# Fitting a Nanobody to a Surface of Strand and Helix

A site that mixes hydrophobic side chains with exposed polar groups poses a chemical problem: a binder must cover the former while replacing the hydrogen bonds that the latter make with water. Here the site belonged to an archaeal DUF5611 domain-containing protein.

Target sequence: MRNYEVKRGHGKTLEKGGLRKRLAEVFDGVSDKGDWHVASYGALQQVTVRMVSKTEIELDSQLDTTASLEVATDTHKRFNKFLEIVTGFTAKQRNTRAKAKAKAEAKAAAAQENGD

Starting nanobody: EVQLVESGGGLVQAGGSLRLSCAASGFTFIIVLAYWYRQAPGKEREWVAAINSRGSTKYADSVKGRFTISRDNSKNTVYLQMNSLKPEDTAVYYCNVFAADVDFNFSDYWGQGTQVTVSS

Predicted complex (target, then binder):
């Protein structure tokens, strides 16, 4: 289970069925389980996603780890396309933001340890 | 938290060799795909090589026959053996990994890059 940050202001595109619509545009076989939307594509045997808030989605995924190079590569590109569409961030932006947050949290924790 | 660390870069004469490593630290996971990319100053990042979980490989035309991607699953490490290096190979080399964790959730991971400089 992974949470993804949604770019401020972008969450409106996901409300009122918008998230489900994006899932259907990118993946196959979209269905629902309560608040969760379920799909598949290529090596993604299952992906399930819901909107937690205007700035956060929650995603679970199951991957066929034995997929061919061609299928796995195509699936990886599709997954990143979906996340870009729904979060408003590219894969590089998501990675940069996650690293910056982890660095800031480590700096804050170190400052607390020093007893200032 | 999973981090990728590239190493093995440096300065080398044209015709020389380097071996890059991309080591995953953190929890045990299954690397489904690993890639090497490179980015020269003022250019877009370009794909260099890929390897899947079964060891199938693919290369950009510009590096075929000179570069070899490989993996050691026991060390969660991906390698790029670079032979017959040319000045045109000068770039920051990045590792990118698509991996499943122990719960079979997958994530996209990037390293920070390692500089390779090939002098004539």
């Amino acid at each position: 289970m992974r949470n993804y940050e949604v770019k401020r202001g972008h969450g409106k595109t996901l409300e009122k069925g918008g998230l489900r619509k994006r899932l259907a545009e990118v993946f196959d076989g979209v269905s629902d389980k309560g608040d969760w939307h379920v799909a598949s594509y290529g090596a993604l045997q299952q992906v399930t996603v819901r909107m937690v808030s205007k700035t956060e989605i929650e995603l679970d995924s199951q991957l066929d780890t034995t997929a061919s190079l061609e299928v796995a590569t195509d699936t990886h590109k599709r997954f990143n396309k979906f996340l870009e569409i729904v979060t408003g961030f590219t894969a590089k932006q998501r990675n940069t933001r996650a690293k910056a947050k982890a660095k800031a949290e480590a700096k804050a924790a170190a400052a607390q340890e020093n007893g200032d | 938290e999973v981090q990728l660390v590239e190493s093995g870069g440096g300065l080398v004469q044209a015709g020389g060799s380097l071996r890059l490593s991309c080591a995953a630290s953190g929890f045990t996971f299954i690397i489904v795909l690993a890639y090497w990319y490179r980015q020269a100053p003022g250019k877009e990042r370009e794909w260099v090589a890929a390897i899947n979980s079964r060891g199938s490989t693919k290369y950009a035309d510009s590096v075929k026959g000179r570069f070899t991607i490989s993996r050691d699953n026991s060390k969660n490490t991906v390698y790029l053996q670079m032979n017959s290096l040319k000045p045109e190979d000068t770039a920051v080399y990045y590792c990118n990994v698509f991996a499943a964790d122990v719960d079979f959730n997958f994530s996209d991971y990037w390293g920070q890059g390692t500089q390779v400089t090939v002098s004539s």

All structures were computed, and changes in binding were predicted from them, not measured. Numbering is sequential along each chain.

Initially, the binder's first complementarity-determining region (CDR1) met the target helix bearing His76, CDR2 followed the target loop around Thr66, and CDR3 reached both the helix and the target strand from Asp60 to Leu63. Each variant was built on and compared with the best design so far, called the reference.

## The strand and the neighboring helix

Carrying Ile30Asn + Phe104Ile + Phe106Arg, the binder formed a predicted interaction that roughly matched the reference's. Phe106 had rested against target Ser61, Leu63 and Phe79, and Ile30 against target Thr65; neither replacement held a steady contact. The binder shifted and its Phe98 reached target Thr75, perhaps compensating. The starting design remained the reference.

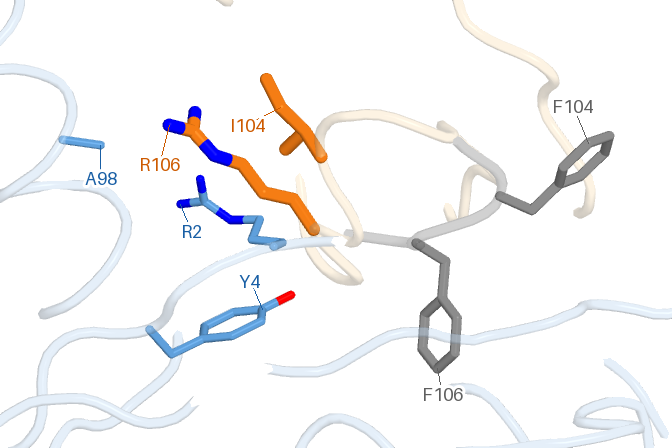
Phe106Arg and Phe104Ile near target Arg2, Tyr4 and Ala98, with the old binder laid onto the new pose (old side chains gray, new orange, target blue). The close-ups each come from a single predicted structure, whose polar contacts are dashed; the description keeps to bonds found in a majority of the models.

The Tyr35Phe + Asn105His + Tyr109Trp variant showed far poorer predicted binding and could not be placed reliably. Tyr35 had hydrogen-bonded to target His76, and Asn105 to target Asp60 and the backbone of Met1 and Ser61. Removing the tyrosine hydroxyl and enlarging residue 105 may have disrupted these bonds.

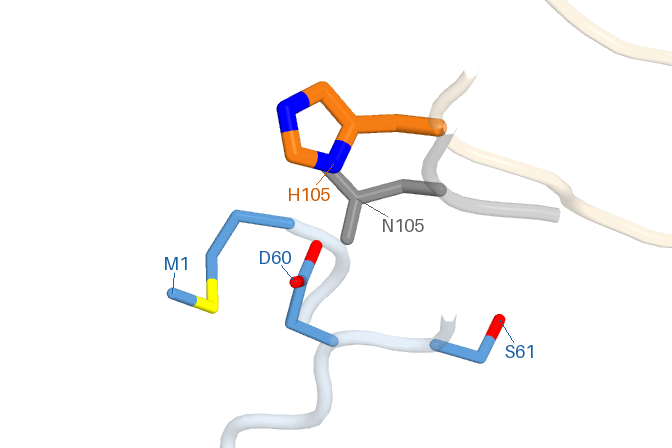
Asn105His beside target Met1, Asp60 and Ser61.

The predicted outcome for Leu33Arg + Tyr35Asp + Phe98Glu, relative to the reference, was a large loss. The original residues had together covered target Leu63, Ala72, Thr73, His76 and Phe79. No dependable pose emerged, plausibly because charged groups are costly to strip of water and bury against this largely nonpolar patch.

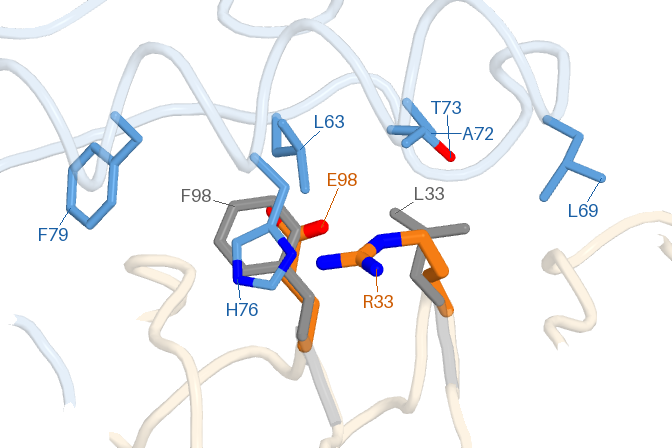
Leu33Arg and Phe98Glu, laid onto the earlier pose, near target Leu63, Ala72, His76 and Phe79.

## CDR3 between the amino terminus and the helices

In the Ile51Thr + Asn105Ser + Phe106Tyr variant, the modelled interaction was strengthened. Thr51, like isoleucine, only grazed target Leu69. Ser105 kept the bond to target Met1 and met Arg2 but released Asp60 and Ser61, while Tyr106 retained packing only with target Leu63. These contacts did not readily explain the gain. The variant became the reference.

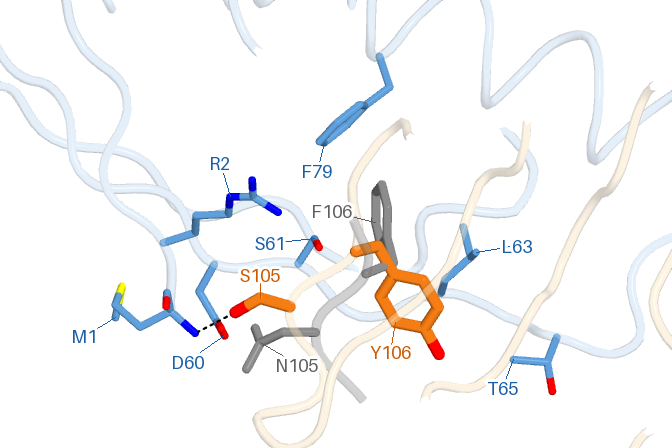
Phe106Tyr and Asn105Ser near target Met1, Arg2, Leu63 and Phe79.

With Arg54Pro + Ser105Gln + Asp108Thr, the binder formed a stronger predicted interaction than the reference did. Pro54 preserved packing against target Thr66, and the longer Gln105 added a hydrogen bond to target Asp60. Thr108 kept aspartate's bonds to target His76 and Asn80, while its backbone and that of binder Trp110 bonded to target Asn95. The wider polar network may have helped, and all three mutations were carried forward.

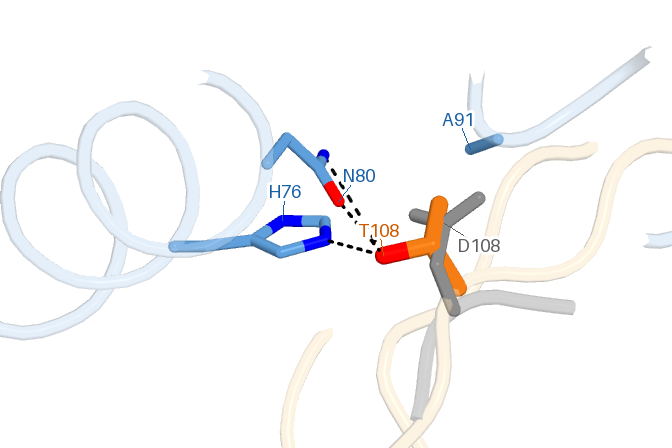
Asp108Thr beside target His76, Asn80 and Ala91.

The Leu33Val + Ser107Gly + Tyr109Ile variant showed poorer predicted binding. Val33 fell short of target His76, and Gly107 lacked the hydroxyl with which serine had bonded to target Arg2. The pose shifted and binder Gln105 left target Met1 and Arg2, suggesting a loosened hold on the amino terminus. The mutations were discarded.

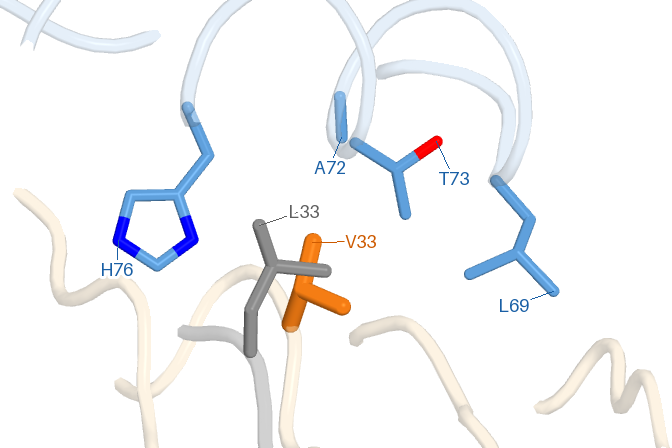
Leu33Val near target Leu69, Ala72, Thr73 and His76.

For Leu33Val + Tyr106Ala + Thr108Asp, the computed outcome was a gain over the reference. Whereas Tyr106 had packed only against target Leu63, Ala106 also met Phe79 and bonded through its backbone to Ser61. A small side chain may have let CDR3 settle against the strand. Val33 retained packing only with target Ala72, and Asp108 kept the bonds to target His76 and Asn80. This variant became the reference.

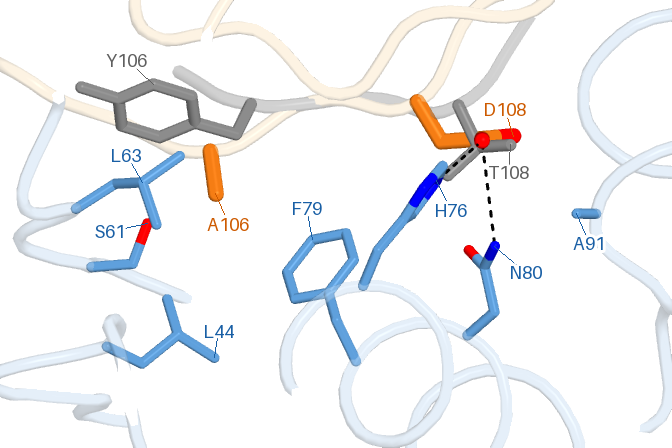
Thr108Asp and Tyr106Ala among target Ser61, Leu63, His76, Phe79 and Asn80.

## Around target Leu63 and Phe79

In the Val97Gln + Phe98Thr + Ala106Ile variant, the predicted interaction was greatly weakened. Phe98 had spanned target Leu63, Thr75, His76 and Phe79, whereas Thr98 reached only His76, albeit with a hydrogen bond. Ile106 kept alanine's contacts and added target Leu44, so the missing ring seemed the likelier cause, although it was not tested alone.

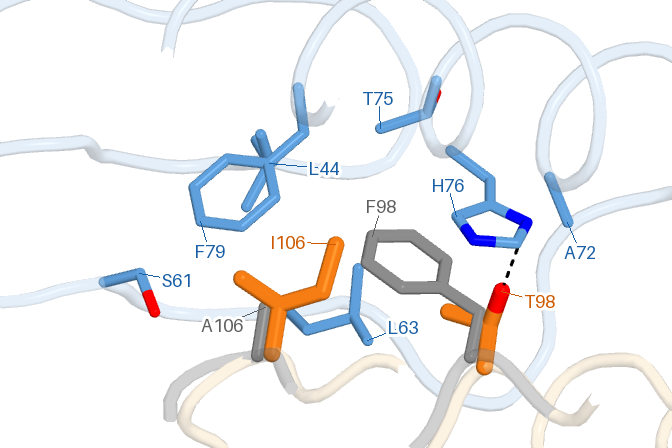
Ala106Ile and Phe98Thr among target Leu44, Leu63, His76 and Phe79.

Carrying Tyr35Ser + Thr51Val + Ala106Asn, the binder was predicted to interact far more weakly than the reference, and its placement was uncertain. Serine was probably too short to replace Tyr35 against target Thr73 and His76, and Asn106 would have brought a polar amide toward target Leu63 and Phe79.

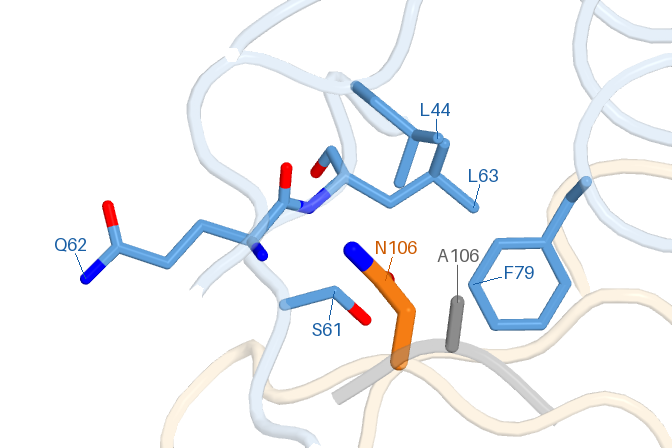
Ala106Asn near target Leu44, Ser61, Leu63 and Phe79.

The Phe104Val + Gln105Glu + Ala106Glu variant showed much poorer modelled binding. The reference had hydrogen-bonded along the target strand, Phe104 to Leu63, Gln105 to Asp60 and Ser61, and Ala106 to Ser61. All these bonds disappeared. Target Asp60 may have repelled Glu105, and Glu106 probably suited the hydrophobic patch poorly.

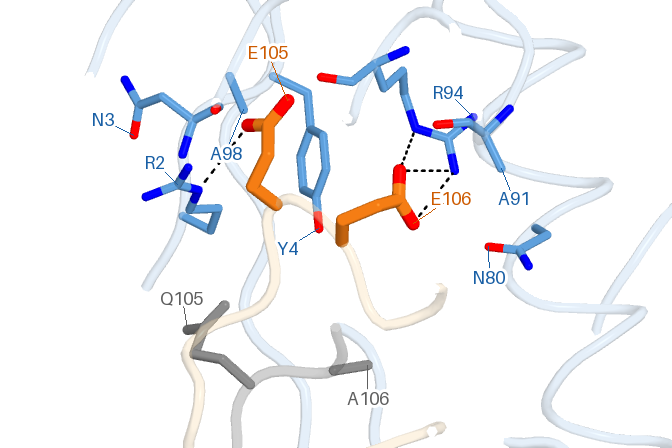
Gln105Glu and Ala106Glu near target Arg2, Tyr4 and Arg94, with the old binder laid onto the new pose.

Against the reference, the predicted result of Val97Gln + Phe98Ala + Asp108Gln was a large loss. No trustworthy pose was obtained. Alanine presumably could not fill the space left by the Phe98 ring, and the longer Gln108 may have disturbed the bonds to target His76 and Asn80.

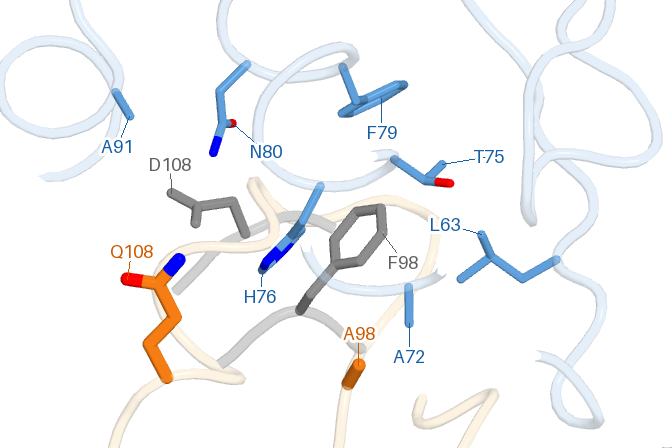
Phe98Ala and Asp108Gln near target Leu63, His76, Phe79 and Asn80.

In the Phe104Pro + Ala106Glu + Tyr109Leu variant, the computed interaction was severely weakened. Pro104 lost phenylalanine's backbone pairing with target Leu63 and its packing against Gln62 and Thr65. Glu106 left alanine's site to meet target Tyr4 and form a salt bridge with target Arg94, which apparently could not replace the strand contacts.

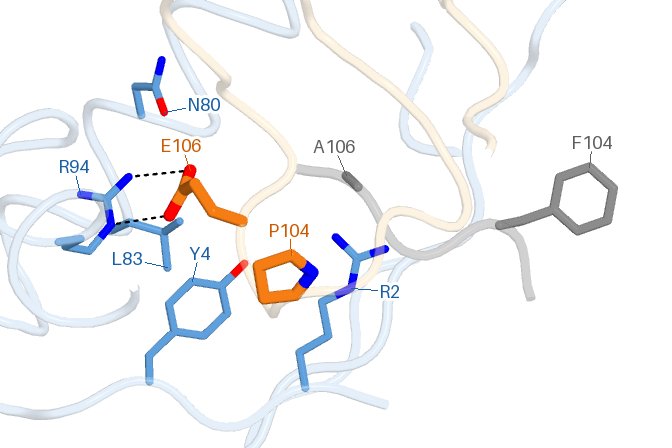
Ala106Glu and Phe104Pro near target Arg2, Tyr4 and Arg94, with the old binder laid onto the new pose.

## The helical face and the interface rim

With Phe104Trp + Asp108Met + Tyr109Phe, the predicted interaction was weaker than the reference's. Trp104 preserved the backbone bond to target Leu63 but not the packing beside it. Met108 lay against target His76 and Phe79 without aspartate's bonds to His76 and Asn80, suggesting that nonpolar contact was an inadequate substitute.

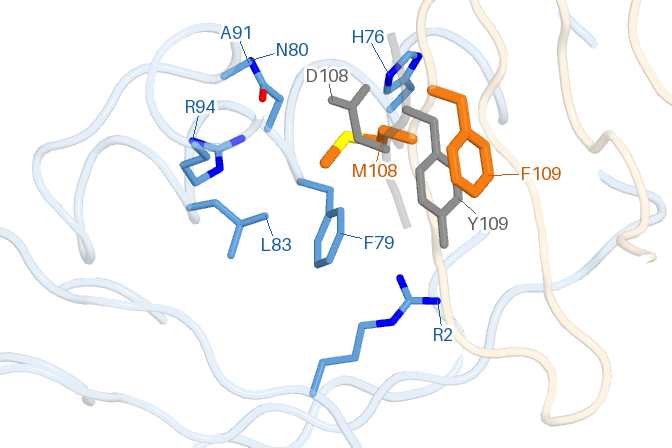
Asp108Met and Tyr109Phe near target Arg2, His76, Phe79 and Asn80.

The Ala99Leu + Ser107Arg + Tyr109Leu variant showed essentially unchanged predicted binding. Positions 99 and 109 stayed at the margins of contact. Arg107 traded serine's hydrogen bond to target Arg2 for packing against it, bringing like charges together, a cost that added contact may have offset. The reference was retained.

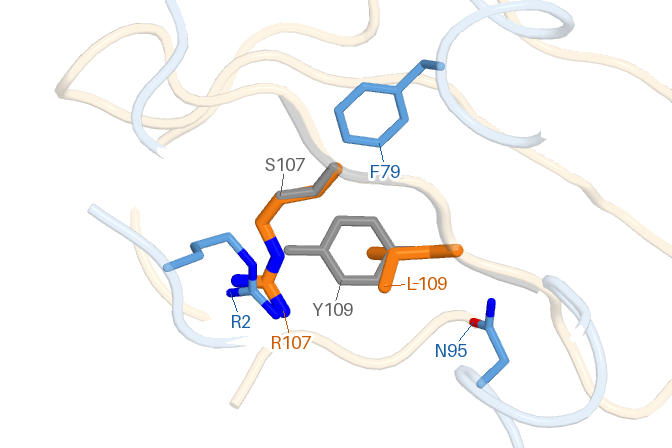
Ser107Arg and Tyr109Leu near target Arg2, Phe79 and Asn95.

The computed outcome for Val33Ala + Asn96Ser + Tyr109Leu was a large loss relative to the reference. Val33 had packed against target Ala72, which Ala33 merely brushed, and binder Tyr35 switched its hydrogen bond from target His76 to Thr73. Residue 96 hardly contacted the target in either form, but shrinking it and residue 33 may have removed support for the tyrosine.

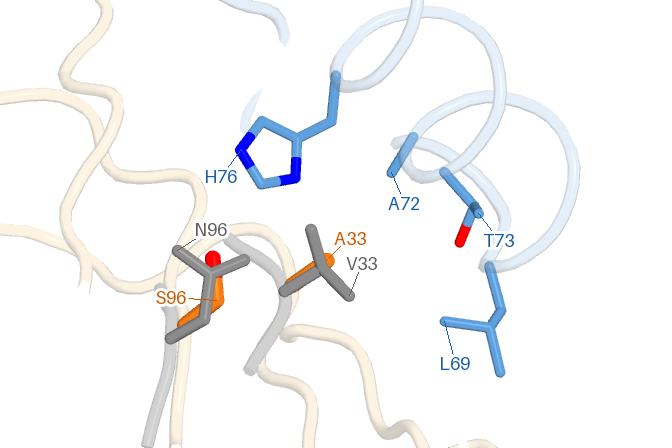
Val33Ala and Asn96Ser near target Ala72, Thr73 and His76.

In the Val33Gly + Tyr35Lys + Thr51Ile variant, the predicted interaction was greatly weakened, leaving no credible pose. Glycine offered no side chain to target Ala72, and a flexible, charged lysine was probably a poor replacement for the tyrosine ring against target Thr73 and His76.

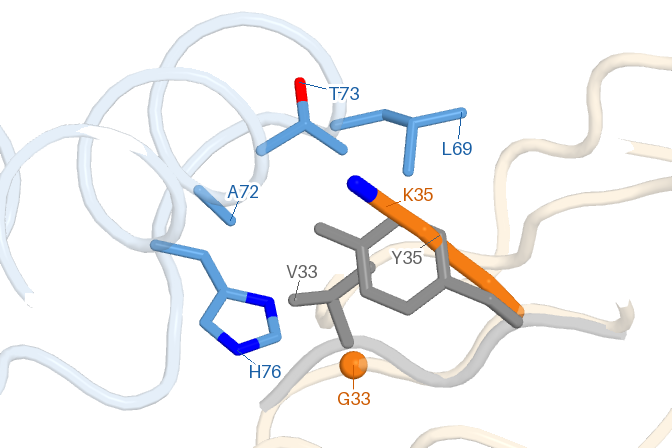
Tyr35Lys and Val33Gly, laid onto the earlier pose, near target Ala72, Thr73 and His76.

## The interface as a whole

The best design carried Leu33Val + Ile51Thr + Arg54Pro + Asn105Gln + Phe106Ala. Its interface was modelled with confidence, and its predicted binding was far better than that of the starting nanobody.

Final sequence: EVQLVESGGGLVQAGGSLRLSCAASGFTFIIVVAYWYRQAPGKEREWVAATNSPGSTKYADSVKGRFTISRDNSKNTVYLQMNSLKPEDTAVYYCNVFAADVDFQASDYWGQGTQVTVSS

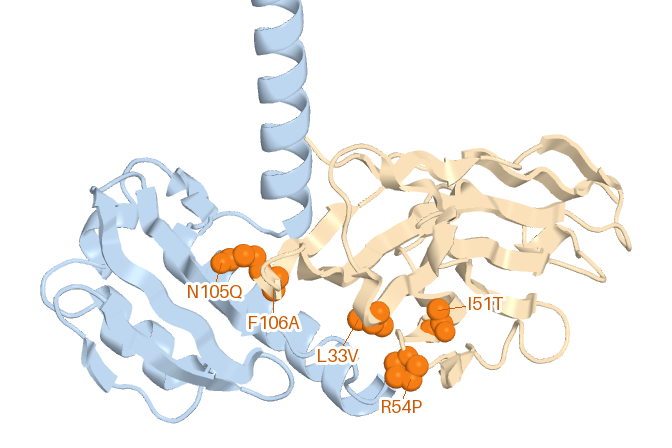
The final complex, with the target pale blue, the binder pale orange and side chains that differ from the start as orange spheres.

Because mutations came in groups, preferences at single positions remained inferences. Against the target helix, the predictions favored an aromatic Phe98 bridging to target Leu63, a Tyr35 hydrogen-bonded to target His76, and valine or leucine at binder position 33. At position 108 they favored a short polar side chain, aspartate or threonine, bonded to target His76 and Asn80.

Along the strand, they favored backbone hydrogen bonding accompanied by Phe104, a neutral Gln105 able to reach target Asp60, and a small, nonpolar Ala106 against target Leu63 and Phe79. They argued against replacing the rings at binder positions 35 and 98, shrinking residue 33 below valine, introducing charge at any of those three sites, or placing glutamate at 105 or 106.